# Nanobody mutations against a Rhodosalinus Lrp/AsnC regulator

The target is an Lrp/AsnC family transcriptional regulator from Rhodosalinus, possibly just one domain of the protein. The binder is a 113-residue nanobody, numbered sequentially along its chain rather than by an antibody convention.

Target sequence: MSTLVFVQLRCKPGTTYQVAEEIVLREIQSELYSTSGEWDLLMKLYIPEGEDVGKFINEKVLDIPGIERSLTTLTFKVF

Starting nanobody: DVQLQASGGGSVQAGGSLRLSCVASQNISSFMLLGWYRQVPGSQRERVALILPGGIQIAGSVEGRFTISRDNAKNSIYLQMNNLKPEDSAVYYCRAFVGRNYWGQGTQVTVSS

Co-folded model of the target and the binder:
Amino acid sequence: MSTLVFVQLRCKPGTTYQVAEEIVLREIQSELYSTSGEWDLLMKLYIPEGEDVGKFINEKVLDIPGIERSLTTLTFKVF
Amino acid sequence: DVQLQASGGGSVQAGGSLRLSCVASQNISSFMLLGWYRQVPGSQRERVALILPGGIQIAGSVEGRFTISRDNAKNSIYLQMNNLKPEDSAVYYCRAFVGRNYWGQGTQVTVSS
């Protein structure tokens, strides 16, 4: 059973679209949006069964050039 | 709620050509990604050719033989496949990304030697 998480990303000025493009190329997300406020991108993704959430995000997402900060939100129940 | 309809697959002899089409249910001019992937049974789906804001990407195995294009007026993208080889046999899927992933149902390409 995969784990649904949301990741918000803050990107270096001028790099948000490059970061978004790389995320889409890696095919790790189910959804991706640009957002207003403190965060630049909101990503929905499913962590494969048996994978460590933090390790997966660190290895598959956070090495993308341009990401300055991230916030991962775990989910528990879908209504 | 974007629907993608892939077509144009078929059987062809090695060295032949096919042109795949993918029609979207809405305007594609602002999509983040449009492109083609392929999958052989038992293997992972692989990228073939993509249109991105940064430009066109073509997989090395098909570079020089395959060309991707689009027609925004027809909400369509195309994959022109020339000099086909048996290893190009696969189900070809079109993909669009605008907020989320959308996939077509696939079209079979079979290349016989």

The site on the target runs from a helical face (Y17, A20, E21, V24 and L25) through loop residues E27 and Q29 into a strand (S30 to Y33). It mixes nonpolar side chains with acidic ones.

At the start, the nanobody's CDR1 and CDR2 loops lie against the helix. Its framework residues Y37 and R47 hydrogen-bond to the target's E27 and the backbone of its L25, respectively. CDR3 reaches from the helix to the strand, where the binder's G99 forms a backbone-to-backbone hydrogen bond with the target's L32.

All structures and binding changes here come from computing each variant's interface, not from measurement. Each candidate adds a mutation to the running best and is compared with it.

Candidate 1. L50G, in CDR2, is predicted to leave binding about the same. The binder's leucine only grazes the target's L25, so there appears to be little direct contact to lose. The glycine variant cannot be placed reliably, however, and its contacts are unknown. The starting design remains the running best.

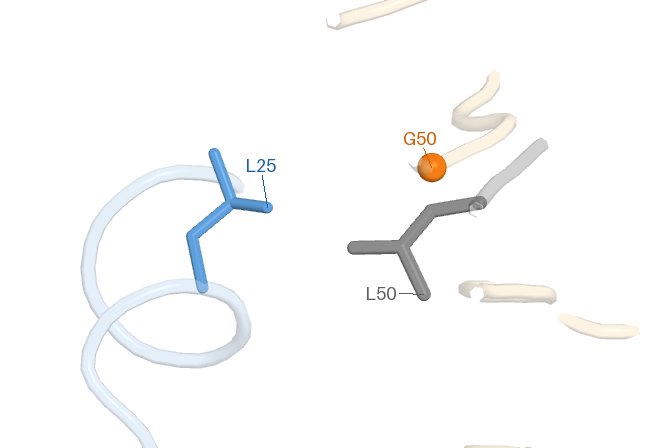
L50G near the target's L25, with the old side chain in gray, the new one in orange and target residues in blue. Throughout, dashed lines are the polar contacts of just the one model drawn; the text goes by what most predictions agree on, which may be fewer bonds.

Candidate 2. For F97Y, in CDR3, the predicted effect is neutral. The binder's phenylalanine rests against the target's V24, Q29, E31 and L32, spanning helix and strand. Tyrosine keeps the ring and adds a hydroxyl, but the modelled arrangement is too uncertain to say where that group goes. F97 stays.

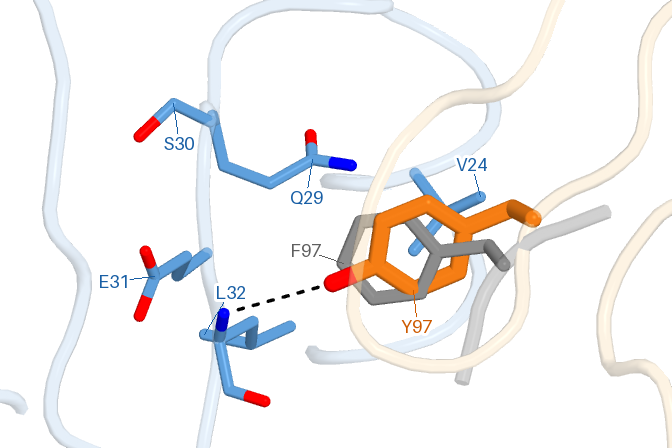
F97Y with the target's V24, Q29, S30, E31 and L32.

Candidate 3. Q57M, in CDR2, makes no appreciable difference to predicted binding. Methionine leans on the target's L25 just as glutamine does, and in principle makes a more natural nonpolar partner for it. Elsewhere, the binder's R95 loses its hydrogen bond to the backbone of the target's V24, which may cancel any benefit. The mutation is not kept.

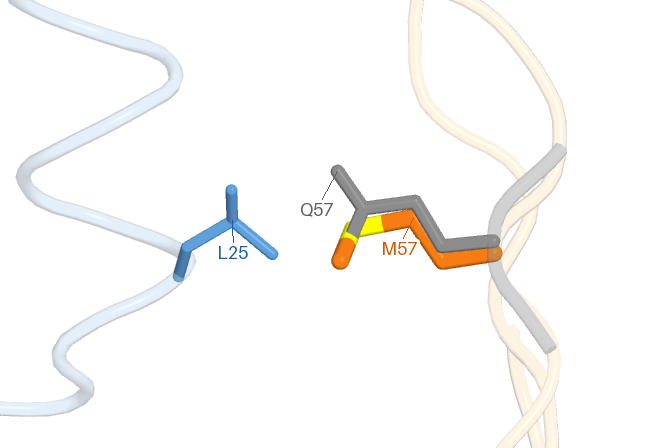
Q57M beside the target's L25.

Candidate 4. With P53I, also in CDR2, predicted binding holds steady. Proline sits against the target's E21, whereas isoleucine reaches the same residue through a backbone hydrogen bond. This makes chemical sense, because replacing proline supplies a backbone NH that can act as a donor. One kind of contact seems to be traded for another of similar worth, and P53 stays.

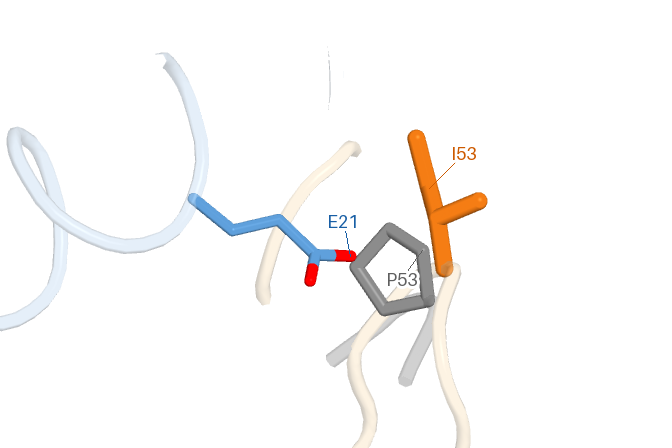
P53I beside the target's E21.

Candidate 5. G54S, at the next CDR2 position, is predicted to boost binding. Glycine already hydrogen-bonds to the target's E21 through its backbone. Serine preserves that bond and adds one from its side chain. A small hydroxyl is a good donor for a glutamate carboxylate, and the gain probably comes from adding it without disturbing the existing interaction. The G54S design becomes the running best.

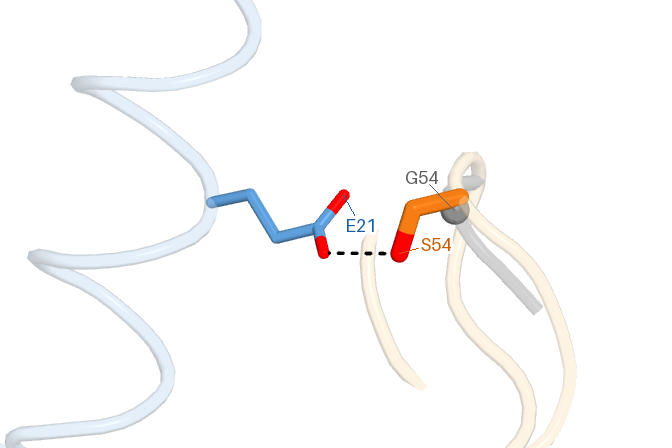
G54S with the target's E21.

Candidate 6. The predicted effect of M32F, in CDR1, is positive. Methionine touches the target's A20 and E21, and phenylalanine extends that footprint to Y17 and V24. The binder's P53 also comes into contact with the target's E21. Alanine's small side chain leaves room on a helix surface, and a flat, nonpolar ring plausibly covers this patch better than a flexible chain does. The running best is now M32F/G54S.

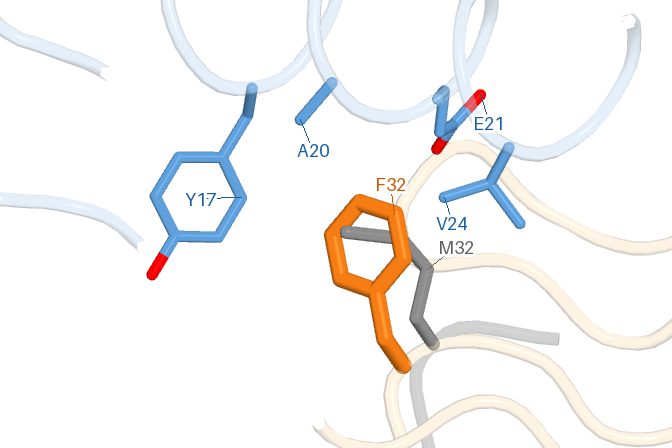
M32F with the target's Y17, A20, E21 and V24.

Candidate 7. F97M is expected to leave binding essentially unchanged. In the running best, the binder's F97 lies against the target's V24, Q29 and L32, and methionine reaches the same residues. This suggests that the position calls for nonpolar bulk between helix and strand, and that an aromatic ring is optional. With nothing gained, phenylalanine is retained.

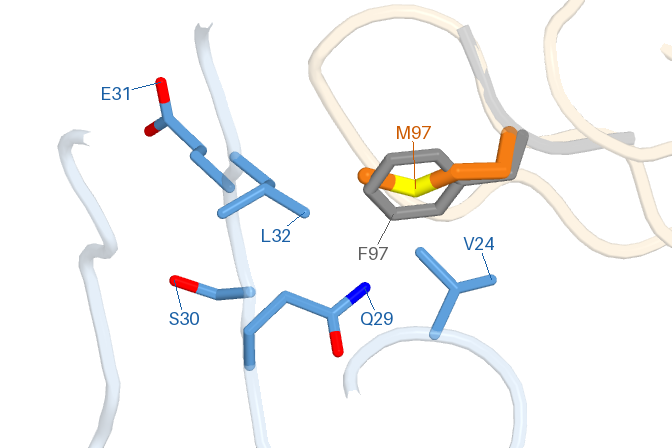
F97M with the target's V24, Q29, S30, E31 and L32.

Candidate 8. F32Y is predicted to diminish binding sharply. Tyrosine still meets the target's E21 and V24 and gains a hydrogen bond to the E21 backbone, but it gives up Y17 and A20. The binder's P53 also parts from E21, while its Y37 forms a hydrogen bond to the target's E27. Accommodating the hydroxyl may pull the ring off its patch, a loss the new bonds evidently do not repay. F32 stays.

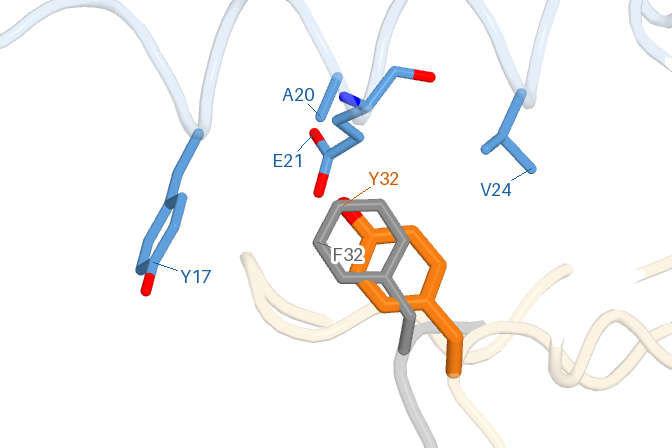
F32Y with the target's Y17, A20, E21 and V24.

Candidate 9. For L33I, in CDR1, the predicted effect is negative. Leucine contacts the target's V24, and isoleucine contacts both V24 and L25, so the contacts alone do not explain the decline. Isoleucine branches closer to the backbone, which might fit poorly next to the binder's F32. The running best keeps L33.

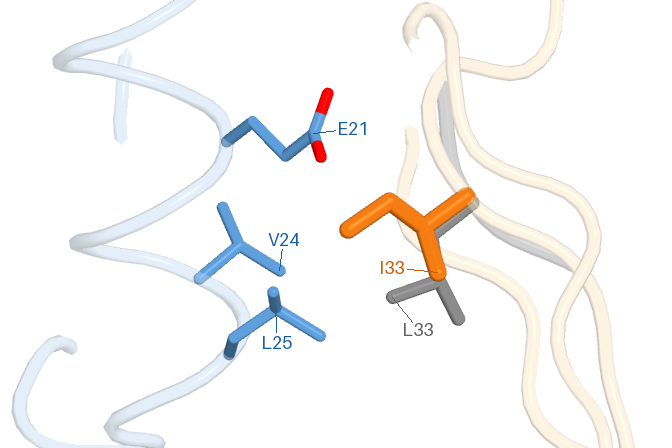
L33I with the target's E21, V24 and L25.

Candidate 10. Q57I brings no real change in predicted binding. In the running best, the binder's glutamine only brushes the target's L25, and isoleucine settles against it more fully. As with methionine earlier, offering this leucine a nonpolar partner earns nothing, which suggests that position 57 is peripheral. The mutation is dropped.

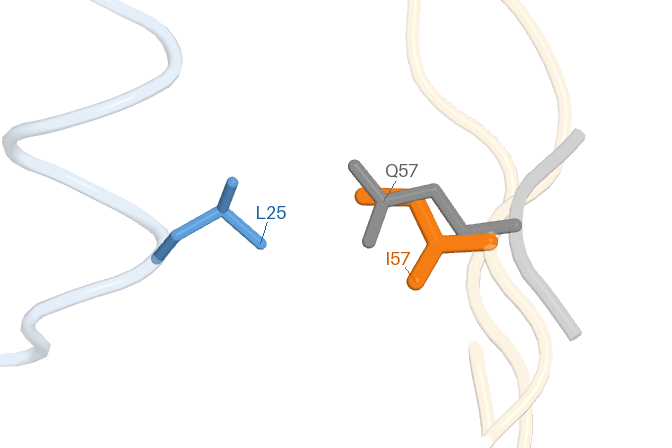
Q57I beside the target's L25.

Candidate 11. Binding is predicted to diminish with L50F. The larger ring turns a glancing contact with the target's L25 into a firm one. The binder's L33 also reaches L25, and its R47 gains a salt bridge with the target's E22. Against these gains, the backbone hydrogen bond between the binder's G99 and the target's L32 disappears. Extra bulk at the helix may shift the nanobody enough to loosen its hold on the strand. L50 stays.

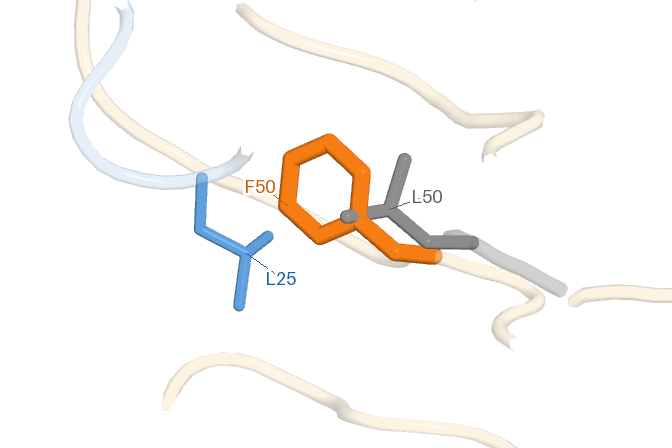
L50F beside the target's L25.

Candidate 12. F32W has a strongly negative predicted effect. Tryptophan keeps the target's Y17 and A20 but loses E21 and V24, roughly the reverse of what tyrosine does. The binder's P53 again loses touch with E21. The larger ring system seems unable to lie across the whole patch as phenylalanine does, and the running best is unchanged.

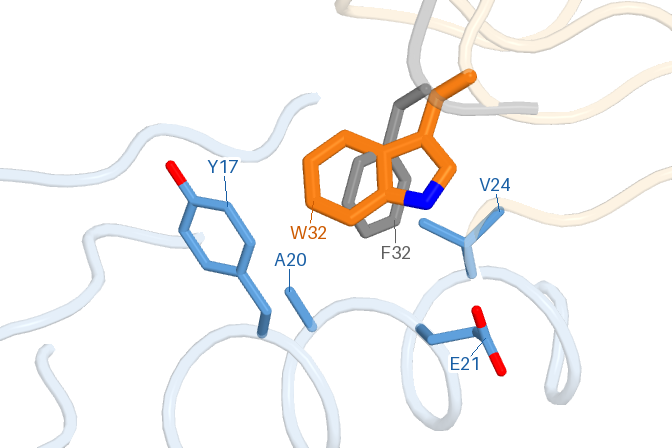
F32W with the target's Y17, A20, E21 and V24.

Candidate 13. V98L, in CDR3, is predicted to be neutral. Neither valine nor leucine makes a lasting contact with the target, even though the binder's neighboring F97 and G99 both do. A modest change between nonpolar side chains probably matters little when neither is engaged at the interface. V98 is retained.

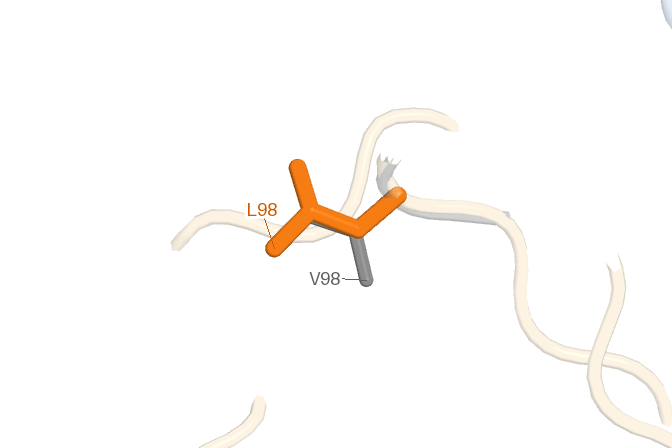
V98L, with no target residue close enough to be drawn.

Candidate 14. F32G is predicted to diminish binding greatly. Without a side chain, the position no longer holds on to the target's Y17, A20, E21 or V24, and the contact between the binder's P53 and E21 goes too. The likely cause is that the helical patch is left uncovered, and glycine may also make CDR1 more flexible. F32 stays.

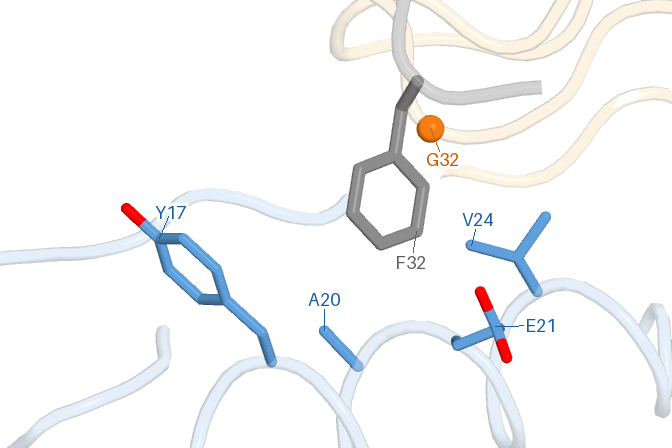
F32G with the target's Y17, A20, E21 and V24.

Candidate 15. The predicted effect of F32K is also strongly negative. Lysine might seem a good partner for the target's E21, but the variant yields no dependable binding geometry, so no salt bridge can be claimed. A flexible, charged side chain is presumably a poor substitute for a ring covering Y17, A20 and V24. The mutation is not carried forward.

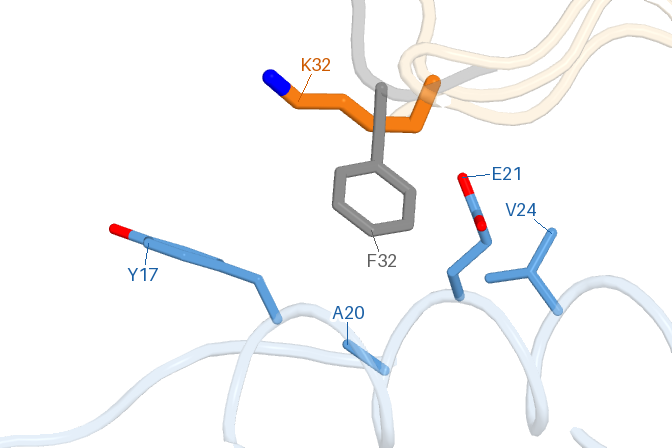
F32K with the target's Y17, A20, E21 and V24.

Candidate 16. With F32N, predicted binding falls steeply. Here too the placement is uncertain, and the new contacts cannot be described. Asparagine is short and polar, so it would offer the target's helix little of the nonpolar surface that phenylalanine provides. The running best remains M32F/G54S.

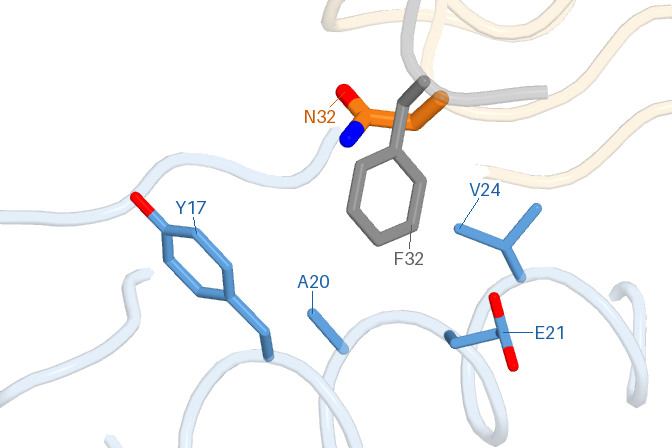
F32N with the target's Y17, A20, E21 and V24.

Candidate 17. Q57R leaves predicted binding about where it is. In place of glutamine's faint contact with the target's L25, arginine forms a salt bridge with E21. The charges are complementary, but a salt bridge near solvent often barely repays the cost of displacing water and ordering a long side chain. That would fit the indifference of this position to methionine and isoleucine. Q57 stays.

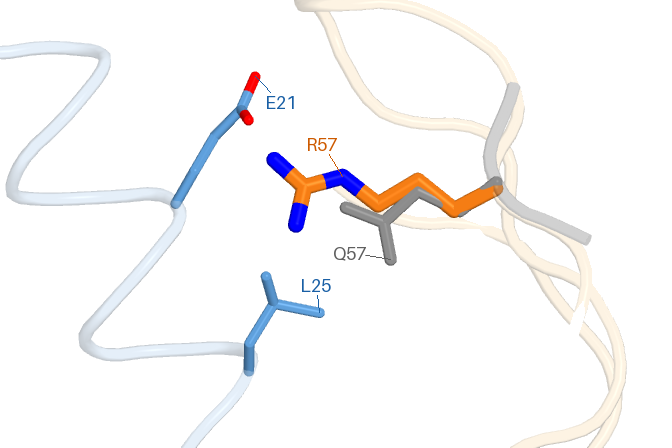
Q57R with the target's E21 and L25.

Candidate 18. For L52P, in CDR2, the predicted effect is negligible. Leucine lies against the target's E21 and L25, while the more compact proline keeps only E21. The binder's L33 picks up contact with L25, and its F32 loses contact with the target's Y17. The interface seems to redistribute its packing at little net cost, and L52 is retained.

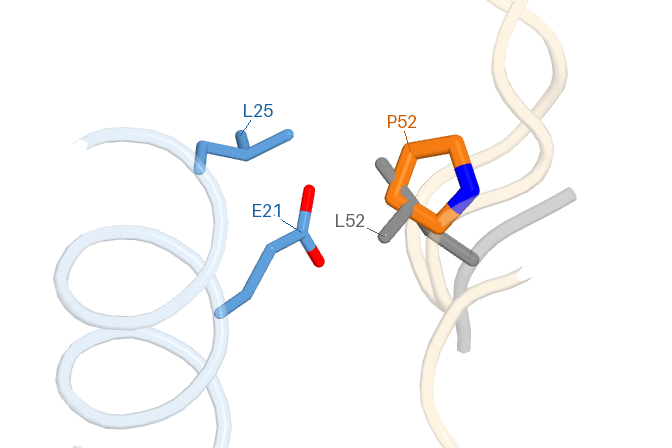
L52P with the target's E21 and L25.

Candidate 19. N101D, in CDR3, is predicted to boost binding. Asparagine and aspartate both only skim the target's Q29 and S30, so direct contacts do not account for the gain. The new negative charge could help position CDR3 through nearby binder arginines such as R95 or R100, but this is conjecture. The mutation joins the running best.

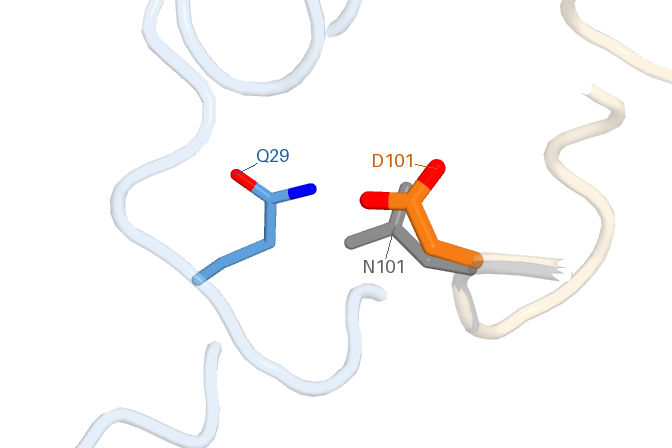
N101D near the target's Q29.

The best design overall is M32F/G54S/N101D. It is predicted to bind much better than the starting nanobody, with moderate confidence in its modelled interface.

Final nanobody: DVQLQASGGGSVQAGGSLRLSCVASQNISSFFLLGWYRQVPGSQRERVALILPSGIQIAGSVEGRFTISRDNAKNSIYLQMNNLKPEDSAVYYCRAFVGRDYWGQGTQVTVSS

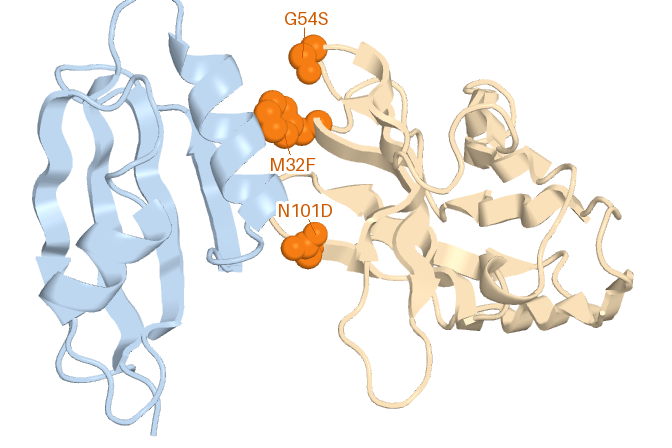
The final complex, with the target in pale blue, the binder in pale orange and the side chains changed by M32F/G54S/N101D as orange spheres.

The predictions favor a binder that covers the target's helix closely while staying attached to the strand. Binder position 32 is the most demanding of those tested. The patch formed by the target's Y17, A20, E21 and V24 prefers phenylalanine to methionine, while tyrosine, tryptophan, glycine, lysine and asparagine all fall far short of phenylalanine. At binder position 54, serine is favored, probably because it donates hydrogen bonds to the target's E21 from both backbone and side chain. Aspartate is favored at binder position 101, for reasons that remain unclear.

Around these, the binder's L33 meets the target's V24, and its L52 and P53 lie along the helix. Position 97 bridges V24 and L32 with a sizeable side chain, and methionine serves as well as phenylalanine. In the final model, the binder's R47 and R95 hydrogen-bond to the backbones of the target's L25 and V24, its R45 forms a salt bridge with E27, and its G99 pairs with the backbone of L32. None of these arginines, nor G99, is mutated here, so their importance is inferred from structure alone.

The predictions argue against isoleucine at binder position 33 and phenylalanine at 50, and show no reward for the substitutions tried at 52, 53, 57, 97 and 98. Above all, they warn against adding contacts around the target's L25, or new polar bonds, at the expense of the ring's fit on the helix or the backbone link to the strand.